Interviewer: What surface of the target does the binder cover?

Designer: Mainly the exposed face of a beta sheet in a Vibrio ribosome hibernation-promoting factor of the HPF/YfiA family. All structures and binding effects here are model predictions, not experimental findings.

Interviewer: The target sequence, possibly a single domain, is: MKVSITGKNIDITSAIRTHIESKFKKLEKWQVDIISCQAVFSEEPNKQKKFEAVIKVPKGQLVASSMHEDLYAAVNDVEHKLERQLNKLRHKPAARRAEKFEVEETE

The binder starts as this nanobody: QVQLAETGGGLVQPGGARTLSCAASESISRFNTLGWYRQAPGKPRELVAEITPGGTTWYGDSLKGRFTISRDNAANTVNLQMNNLAPEDTALYYCNALLFSGSGPYDYWGQGTQVTVSS

Folding the sequences together gives this model.
């Protein structure tokens, strides 16, 4: 899956880009038309990295974020949060807008 | 509030070319992505092109290399060069800007400019 990735004070290496694209490819199996996917890494205090993603779909957007010292862990957590939202979307598409979370910050 | 204004639409003959421009009320360098989307009547909105501040670009799969997105920081615009236009390119074209900030992502859209390719 193509992901538009930017870094705020973090270099996006080919390794992390490949990891993001590989993890986000799993989102394609939910049979939801994904219009675009955009993500950003940013450096935060205390050696934390923030990874945020927006997935645009026909009836709105899905948003998730996570903070970890490990960039790869942040990506994995965001991917899991987006999977949960995609699962809800597939089960209740007509009510998606009213139940949509802007950012899922569990755990 | 960020405002986006598209210009450059209109009627064009098949095989023709057109440049769309999107002017922003704030500096385009502050956004994480800028892009063009389009929606034909009765169809879902689709990605045409995206560009990052670093100049990395992405294009929709159906465009066959006919379209080019660019930034003009001096004019504070995001431009879409469209070549070899065909009737299937007839659509309302929207400018989009995405900003990730501390209070959440902000997704801004223009009102759109119509491009009509008539035979």
């Amino acid at each position: 899956m193509k992901v538009s990735i930017t870094g705020k004070n973090i270099d996006i290496t080919s390794a992390i880009r490949t990891h993001i694209e590989s993890k986000f490819k799993k989102l394609e199996k939910w049979q939801v038309d994904i219009i675009s996917c955009q993500a950003v890494f940013s450096e935060e205090p205390n050696k934390q990295k923030k990874f945020e993603a927006v997935i645009k779909v026909p009836k709105g957007q899905l948003v998730a974020s996570s903070m970890h010292e490990d960039l790869y862990a942040a990506v994995n957590d965001v991917e899991h949060k987006l999977e949960r939202q995609l699962n809800k979307l597939r089960h209740k598409p007509a009510a998606r807008r009213a139940e949509k979370f802007e950012v899922e910050e569990t755990e | 509030q960020v405002q986006l204004a598209e210009t450059g639409g209109g009627l064009v003959q098949p095989g023709g070319a057109r440049t769309l421009s999107c002017a922003a009320s704030e500096s385009i360098s502050r956004f994480n992505t800028l892009g063009w989307y389009r929606q034909a009547p009765g169809k879902p909105r689709e990605l045409v092109a995206e560009i990052t501040p670093g100049g990395t670009t992405w294009y929709g799969d159906s465009l066959k290399g006919r379209f080019t997105i660019s930034r003009d920081n001096a004019a504070n615009t995001v431009n879409l060069q469209m070549n070899n236009l065909a009737p299937e390119d007839t659509a309302l074209y929207y400018c989009n800007a995405l900003l990730f900030s501390g209070s959440g992502p902000y997704d801004y859209w223009g009102q759109g400019t119509q491009v009509t390719v008539s035979s």

Numbering runs sequentially along each chain, without an antibody scheme. In the first round, would Y59->P in the binder's CDR2 give a firmer hold?

Designer: No, the predicted hold is weaker. Y59 only grazes target K2, yet the variant has no reliable pose. Proline may distort the backbone here.

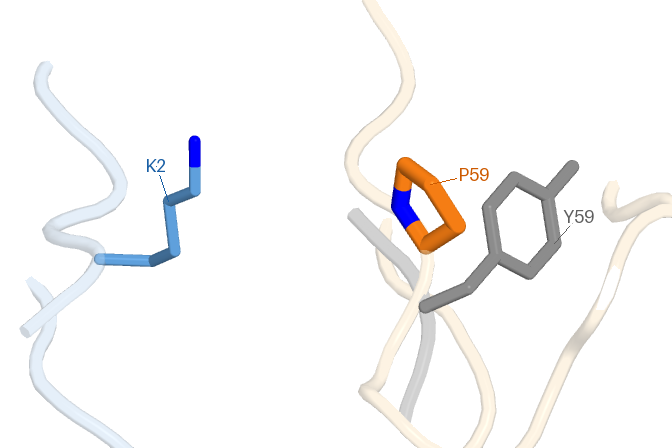
Y59->P near target K2, with the old side chain gray, the new one orange and target residues blue. Each close-up shows one of several predicted models, with close polar atoms joined by dashes; some don't hold up in repeat predictions, and the text doesn't count them.

Interviewer: What is the net effect of F100->Y in CDR3?

Designer: A large predicted loss. F100 lies against target Q38, A39, V40, E52, A53 and V54, with a backbone hydrogen bond to K8. Tyrosine yields no dependable pose, perhaps because its hydroxyl is hard to bury there.

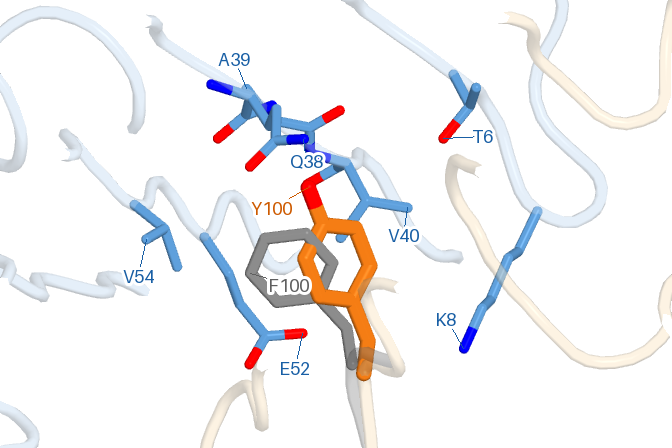
F100->Y laid onto the earlier design's pose, near target Q38, V40, E52 and V54.

Interviewer: How does W58->L in CDR2 affect recognition?

Designer: Predicted recognition improves greatly, and this becomes the current lead. Tryptophan touches target K2 and S4, while leucine keeps only K2. The contacts don't explain the gain, though a smaller side chain may fit this edge more easily.

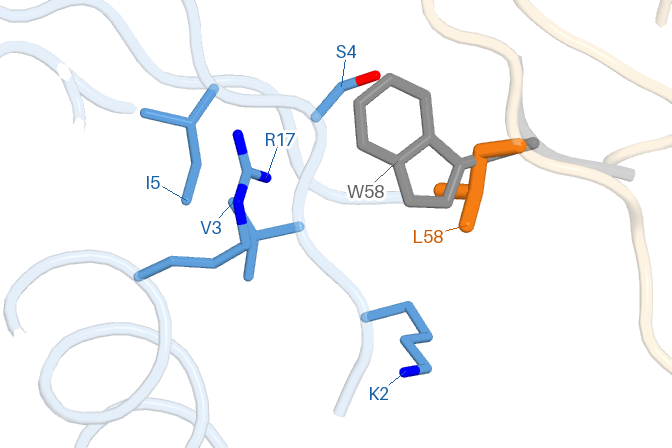
W58->L beside target K2, V3 and S4.

Interviewer: Would F100->I make that lead hold more firmly?

Designer: No, less firmly in the prediction. Isoleucine keeps target V40 and E52 but gives up Q38, A39 and V54. It probably covers the sheet less well than a flat ring.

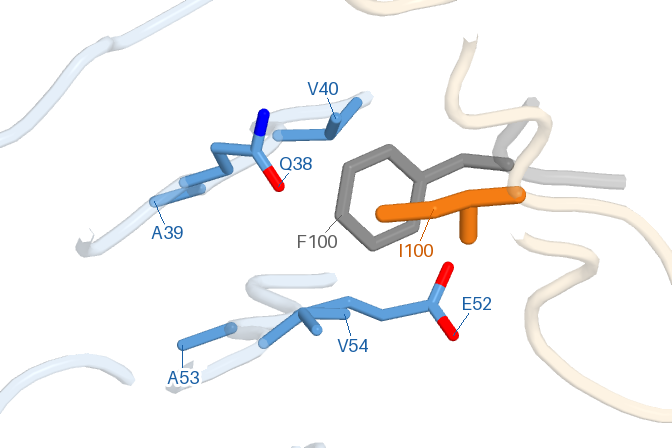
F100->I among target Q38, V40, E52 and V54.

Interviewer: What is the net result of L58->I?

Designer: Essentially no predicted change, so leucine stays. Isoleucine adds target V3 and S4 to the K2 contact, but touching more residues brings no evident benefit.

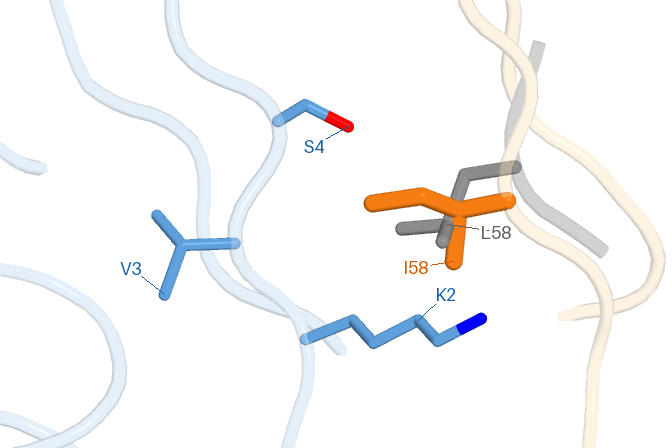
L58->I beside target K2, V3 and S4.

Interviewer: What does T33->F in CDR1 do to recognition?

Designer: It improves in the model, and F33 joins the current lead. Threonine touches only target Q38, whereas the ring spans S4, I5 and T6 on one strand and Q38, A39 and V40 on its neighbor, plausibly burying more surface. Binder D61 also gains a salt bridge to target K2, while binder F100 leaves A39.

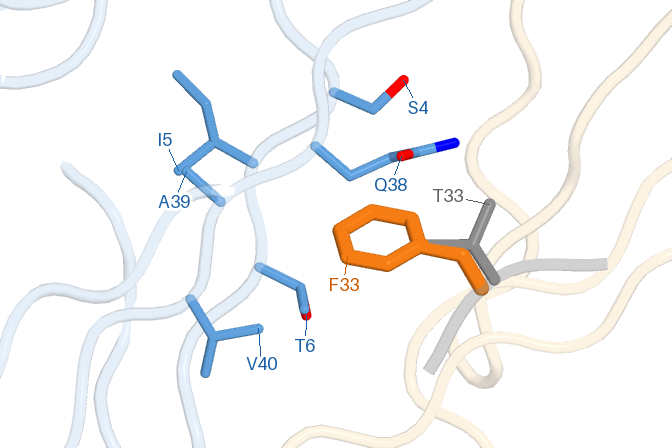
T33->F against target S4, I5, T6, Q38, A39 and V40.

Interviewer: Would N32->D, next door, tighten the hold?

Designer: No, it is predicted to loosen it. Aspartate keeps asparagine's contact with target V40 and adds a salt bridge to K8. However, binder F33 loses target I5, and binder D61 loses its bridge to K2. The new charge pair may not offset those shifts.

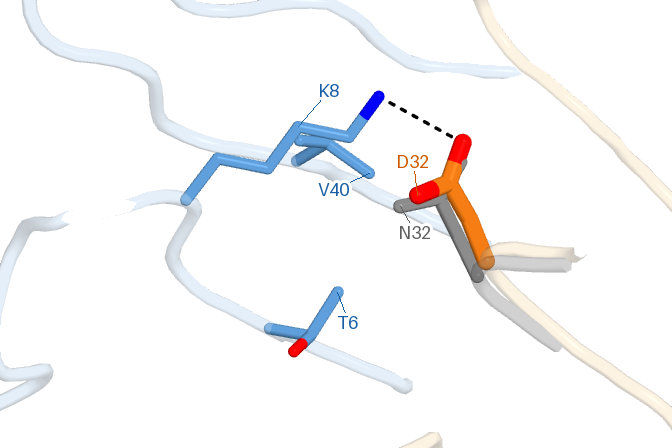
N32->D near target T6, K8 and V40.

Interviewer: Where does F100->W leave binding overall?

Designer: At a predicted loss. Tryptophan keeps the backbone bond to target K8 and the packing on V40, E52, A53 and V54, and it reaches V63 too. No lost contact explains this, but the larger ring may fit awkwardly.

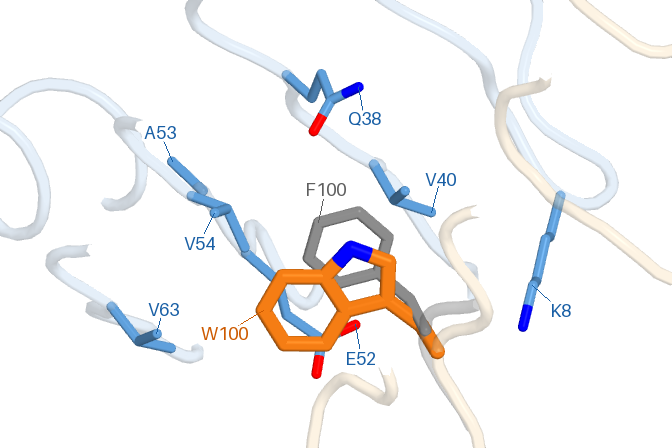
F100->W among target K8, V40, E52, V54 and V63.

Interviewer: How does recognition respond to D107->K in CDR3?

Designer: It suffers badly in the prediction. D107 forms a salt bridge with target K56, and the variant has no trustworthy pose. Reversing the charge presumably turns attraction into repulsion.

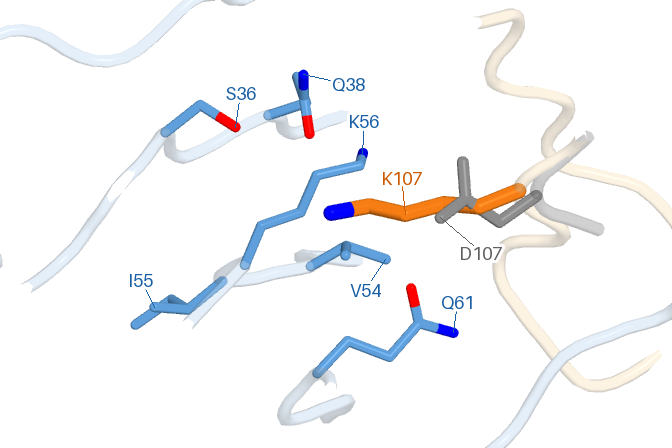
D107->K laid onto the earlier design's pose, near target V54, K56 and Q61.

Interviewer: Would E50->L in CDR2 give a firmer grip?

Designer: No, the predicted grip is about the same, and E50 stays. Leucine still rests on target Q38 but cannot make glutamate's hydrogen bonds to S4 and Q38. Binder Y37 also loses its bond to Q38, while binder T52 gains contact with target T6. Packing may make up for the lost bonds.

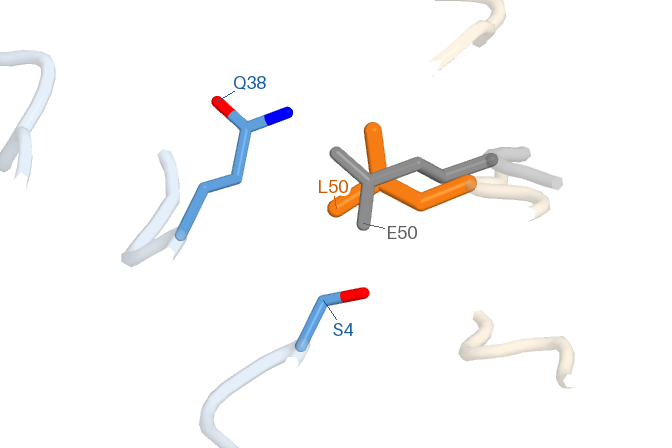
E50->L beside target S4 and Q38.

Interviewer: What is the net effect of F100->I now that the lead carries F33?

Designer: No real change is predicted this time, and F100 stays. Isoleucine keeps the backbone bond to target K8 and contacts with V40, E52 and V54. It drops A53, and binder F33 drops I5. With F33 covering target Q38 and A39, the interface may depend less on a ring at 100.

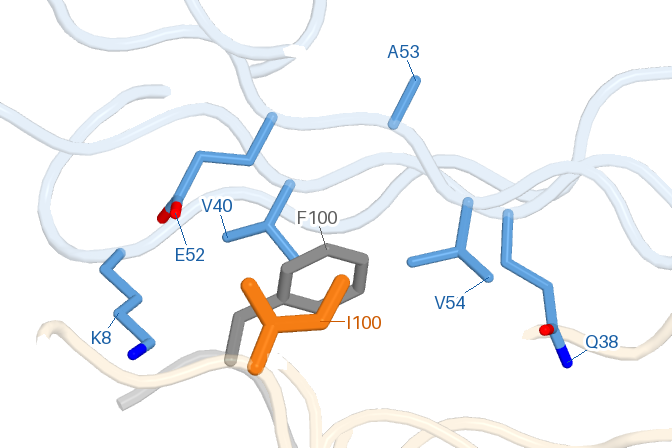
F100->I among target K8, V40, E52 and V54.

Interviewer: Does Y106->F in CDR3 alter recognition?

Designer: It looks essentially the same in the model, so the lead stands. Neither ring makes lasting contact with the target, which suggests the hydroxyl contributes little.

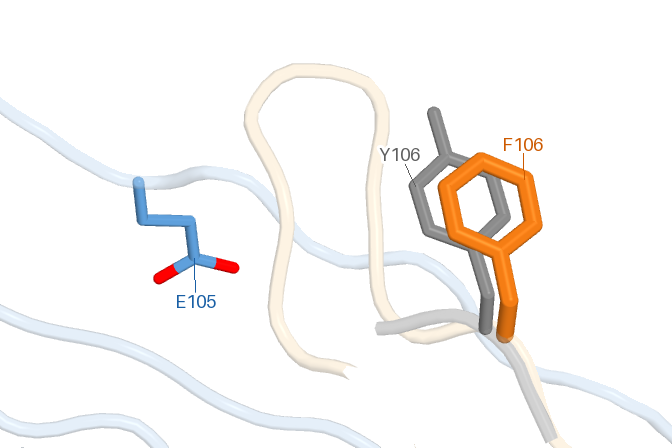
Y106->F with target E105 nearby.

Interviewer: Would the binder hold more firmly with Y59->N?

Designer: About as firmly, by prediction, and Y59 stays. The faint contact with target K2 disappears at no apparent cost. The earlier loss therefore probably reflects proline itself more than the missing tyrosine.

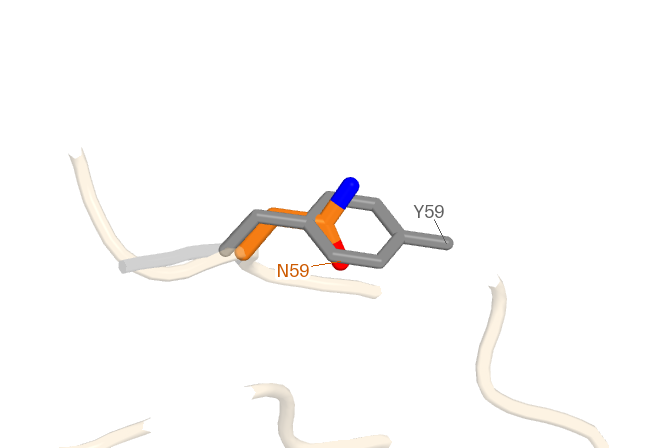
Y59->N, with no target residue close enough to be drawn.

Interviewer: What is the combined effect of I28->V/N32->D in CDR1?

Designer: A net predicted loss. Neither residue at 28 steadily touches the target. D32 again pairs with target K8 and rests on V40, while binder F33 loses I5. This resembles N32->D alone, with no sign of rescue by valine.

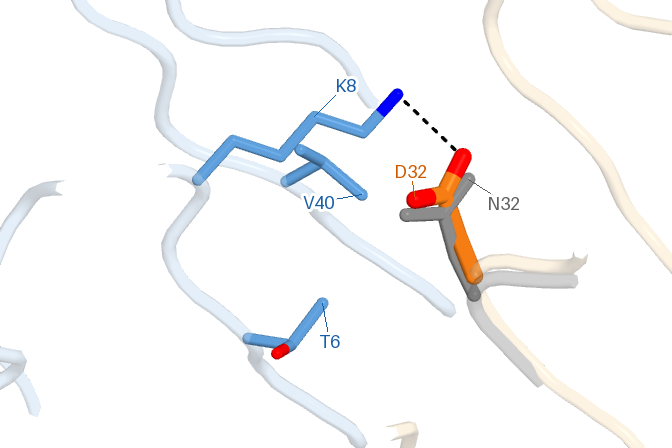
The N32->D part of I28->V/N32->D, near target T6, K8 and V40.

Interviewer: What happens to recognition with N96->R in CDR3?

Designer: It is predicted to suffer greatly. Asparagine just brushes target K56, and arginine leaves no convincing pose. A long, positive side chain could crowd or repel that lysine.

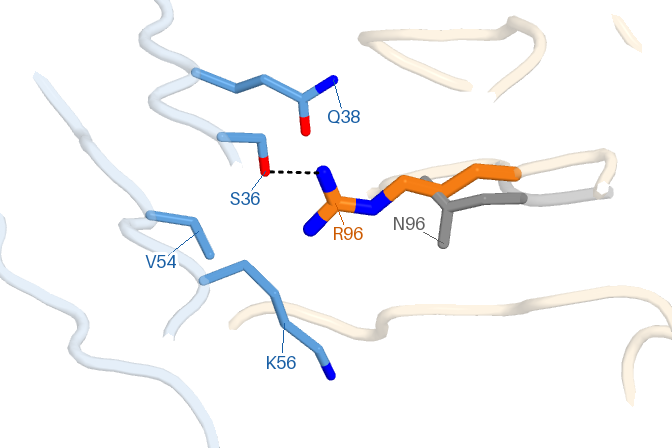
N96->R near target S36, Q38, V54 and K56.

Interviewer: Would L98->N in CDR3 strengthen the hold?

Designer: No, the model expects a weaker one. Leucine packs against target Q38 and V54. Asparagine keeps Q38 and hydrogen-bonds to it and to K56, but leaves V54. Binder F100 gains contact with Q38, and binder Y37 loses its bond there. The new polar contacts seem a poor trade for nonpolar cover on the valine.

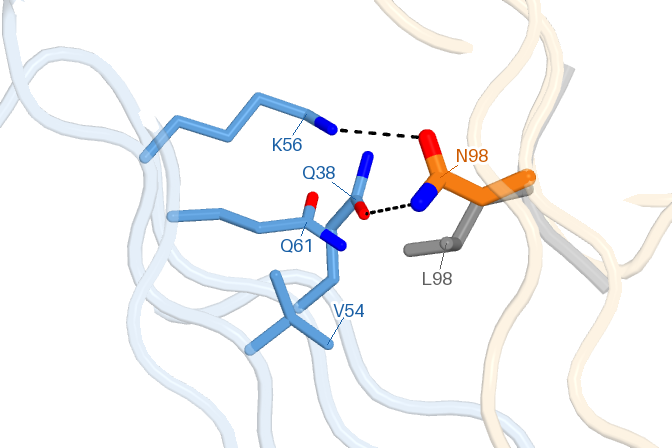
L98->N among target Q38, V54, K56 and Q61.

Interviewer: What is the net effect of N32->D/S103->G, in CDR1 and CDR3?

Designer: A predicted gain, and both replacements enter the current lead. D32 bridges to target K8 and keeps V40, this time without losses elsewhere. Neither serine nor glycine at 103 steadily contacts the target. Glycine may let CDR3 adjust so that the bridge pays off, but it is never tried alone, so the gain belongs to the pair.

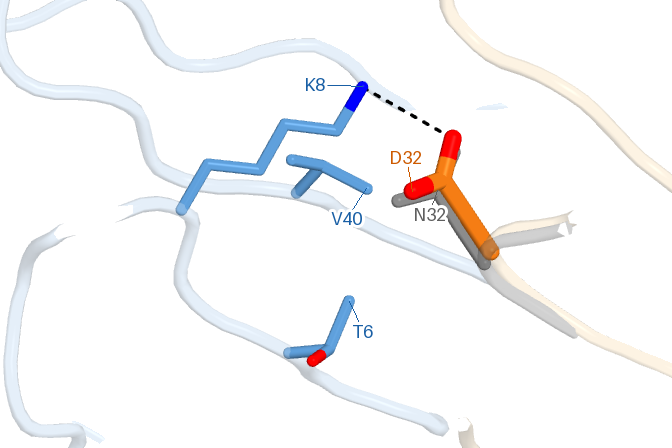
The N32->D part of N32->D/S103->G, near target T6, K8 and V40.

Interviewer: How does P105->A in CDR3 affect recognition?

Designer: Predicted recognition falls sharply. Proline sits on target V54 and V63, while alanine keeps only V63, and binder E50 stops packing on target Q38. Proline probably both covers the valines and holds the loop in shape.

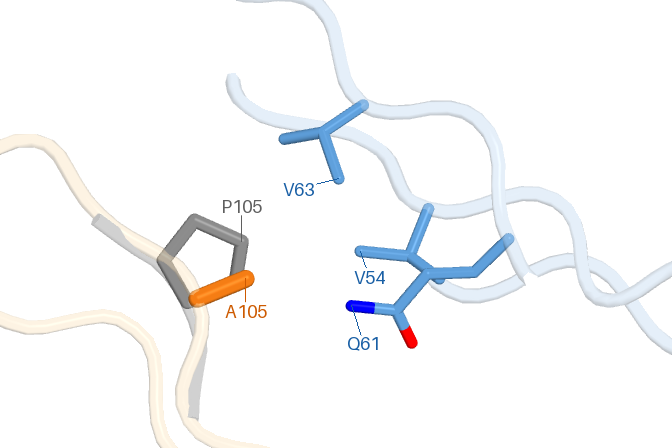
P105->A beside target V54, Q61 and V63.

Interviewer: Which design is best overall?

Designer: The one carrying N32->D/T33->F/W58->L/S103->G. It has a confidently modelled interface and is predicted to bind far better than the start. Its sequence is: QVQLAETGGGLVQPGGARTLSCAASESISRFDFLGWYRQAPGKPRELVAEITPGGTTLYGDSLKGRFTISRDNAANTVNLQMNNLAPEDTALYYCNALLFSGGGPYDYWGQGTQVTVSS

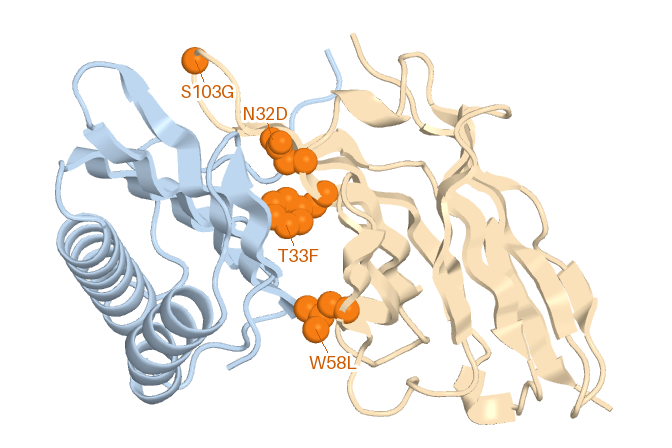
The final complex, with the target pale blue, the binder pale orange and side chains that differ from the start as orange spheres.

Interviewer: So what does this target want from a binder?

Designer: The predictions favor nonpolar cover across the sheet: binder F33 over the target strands bearing T6 and Q38, L98 and P105 on target V54, and F100 over V40 and V54. Isoleucine can serve at 100 once F33 is present. At binder position 58, leucine or isoleucine is preferred to tryptophan.

Around that core, they favor acidic residues facing the target's lysines: D107 with K56, D61 with K2, and D32 with K8, though D32 helps only alongside G103. Binder Y37 and W109 also rest against K56, but are never varied. Binder positions 50, 59 and 106 tolerate some change.

They disfavor positive charge at binder 96 or 107, tyrosine or tryptophan at 100, asparagine at 98, proline at 59 and alanine at 105. An extra hydrogen bond or salt bridge is not enough by itself to improve predicted binding.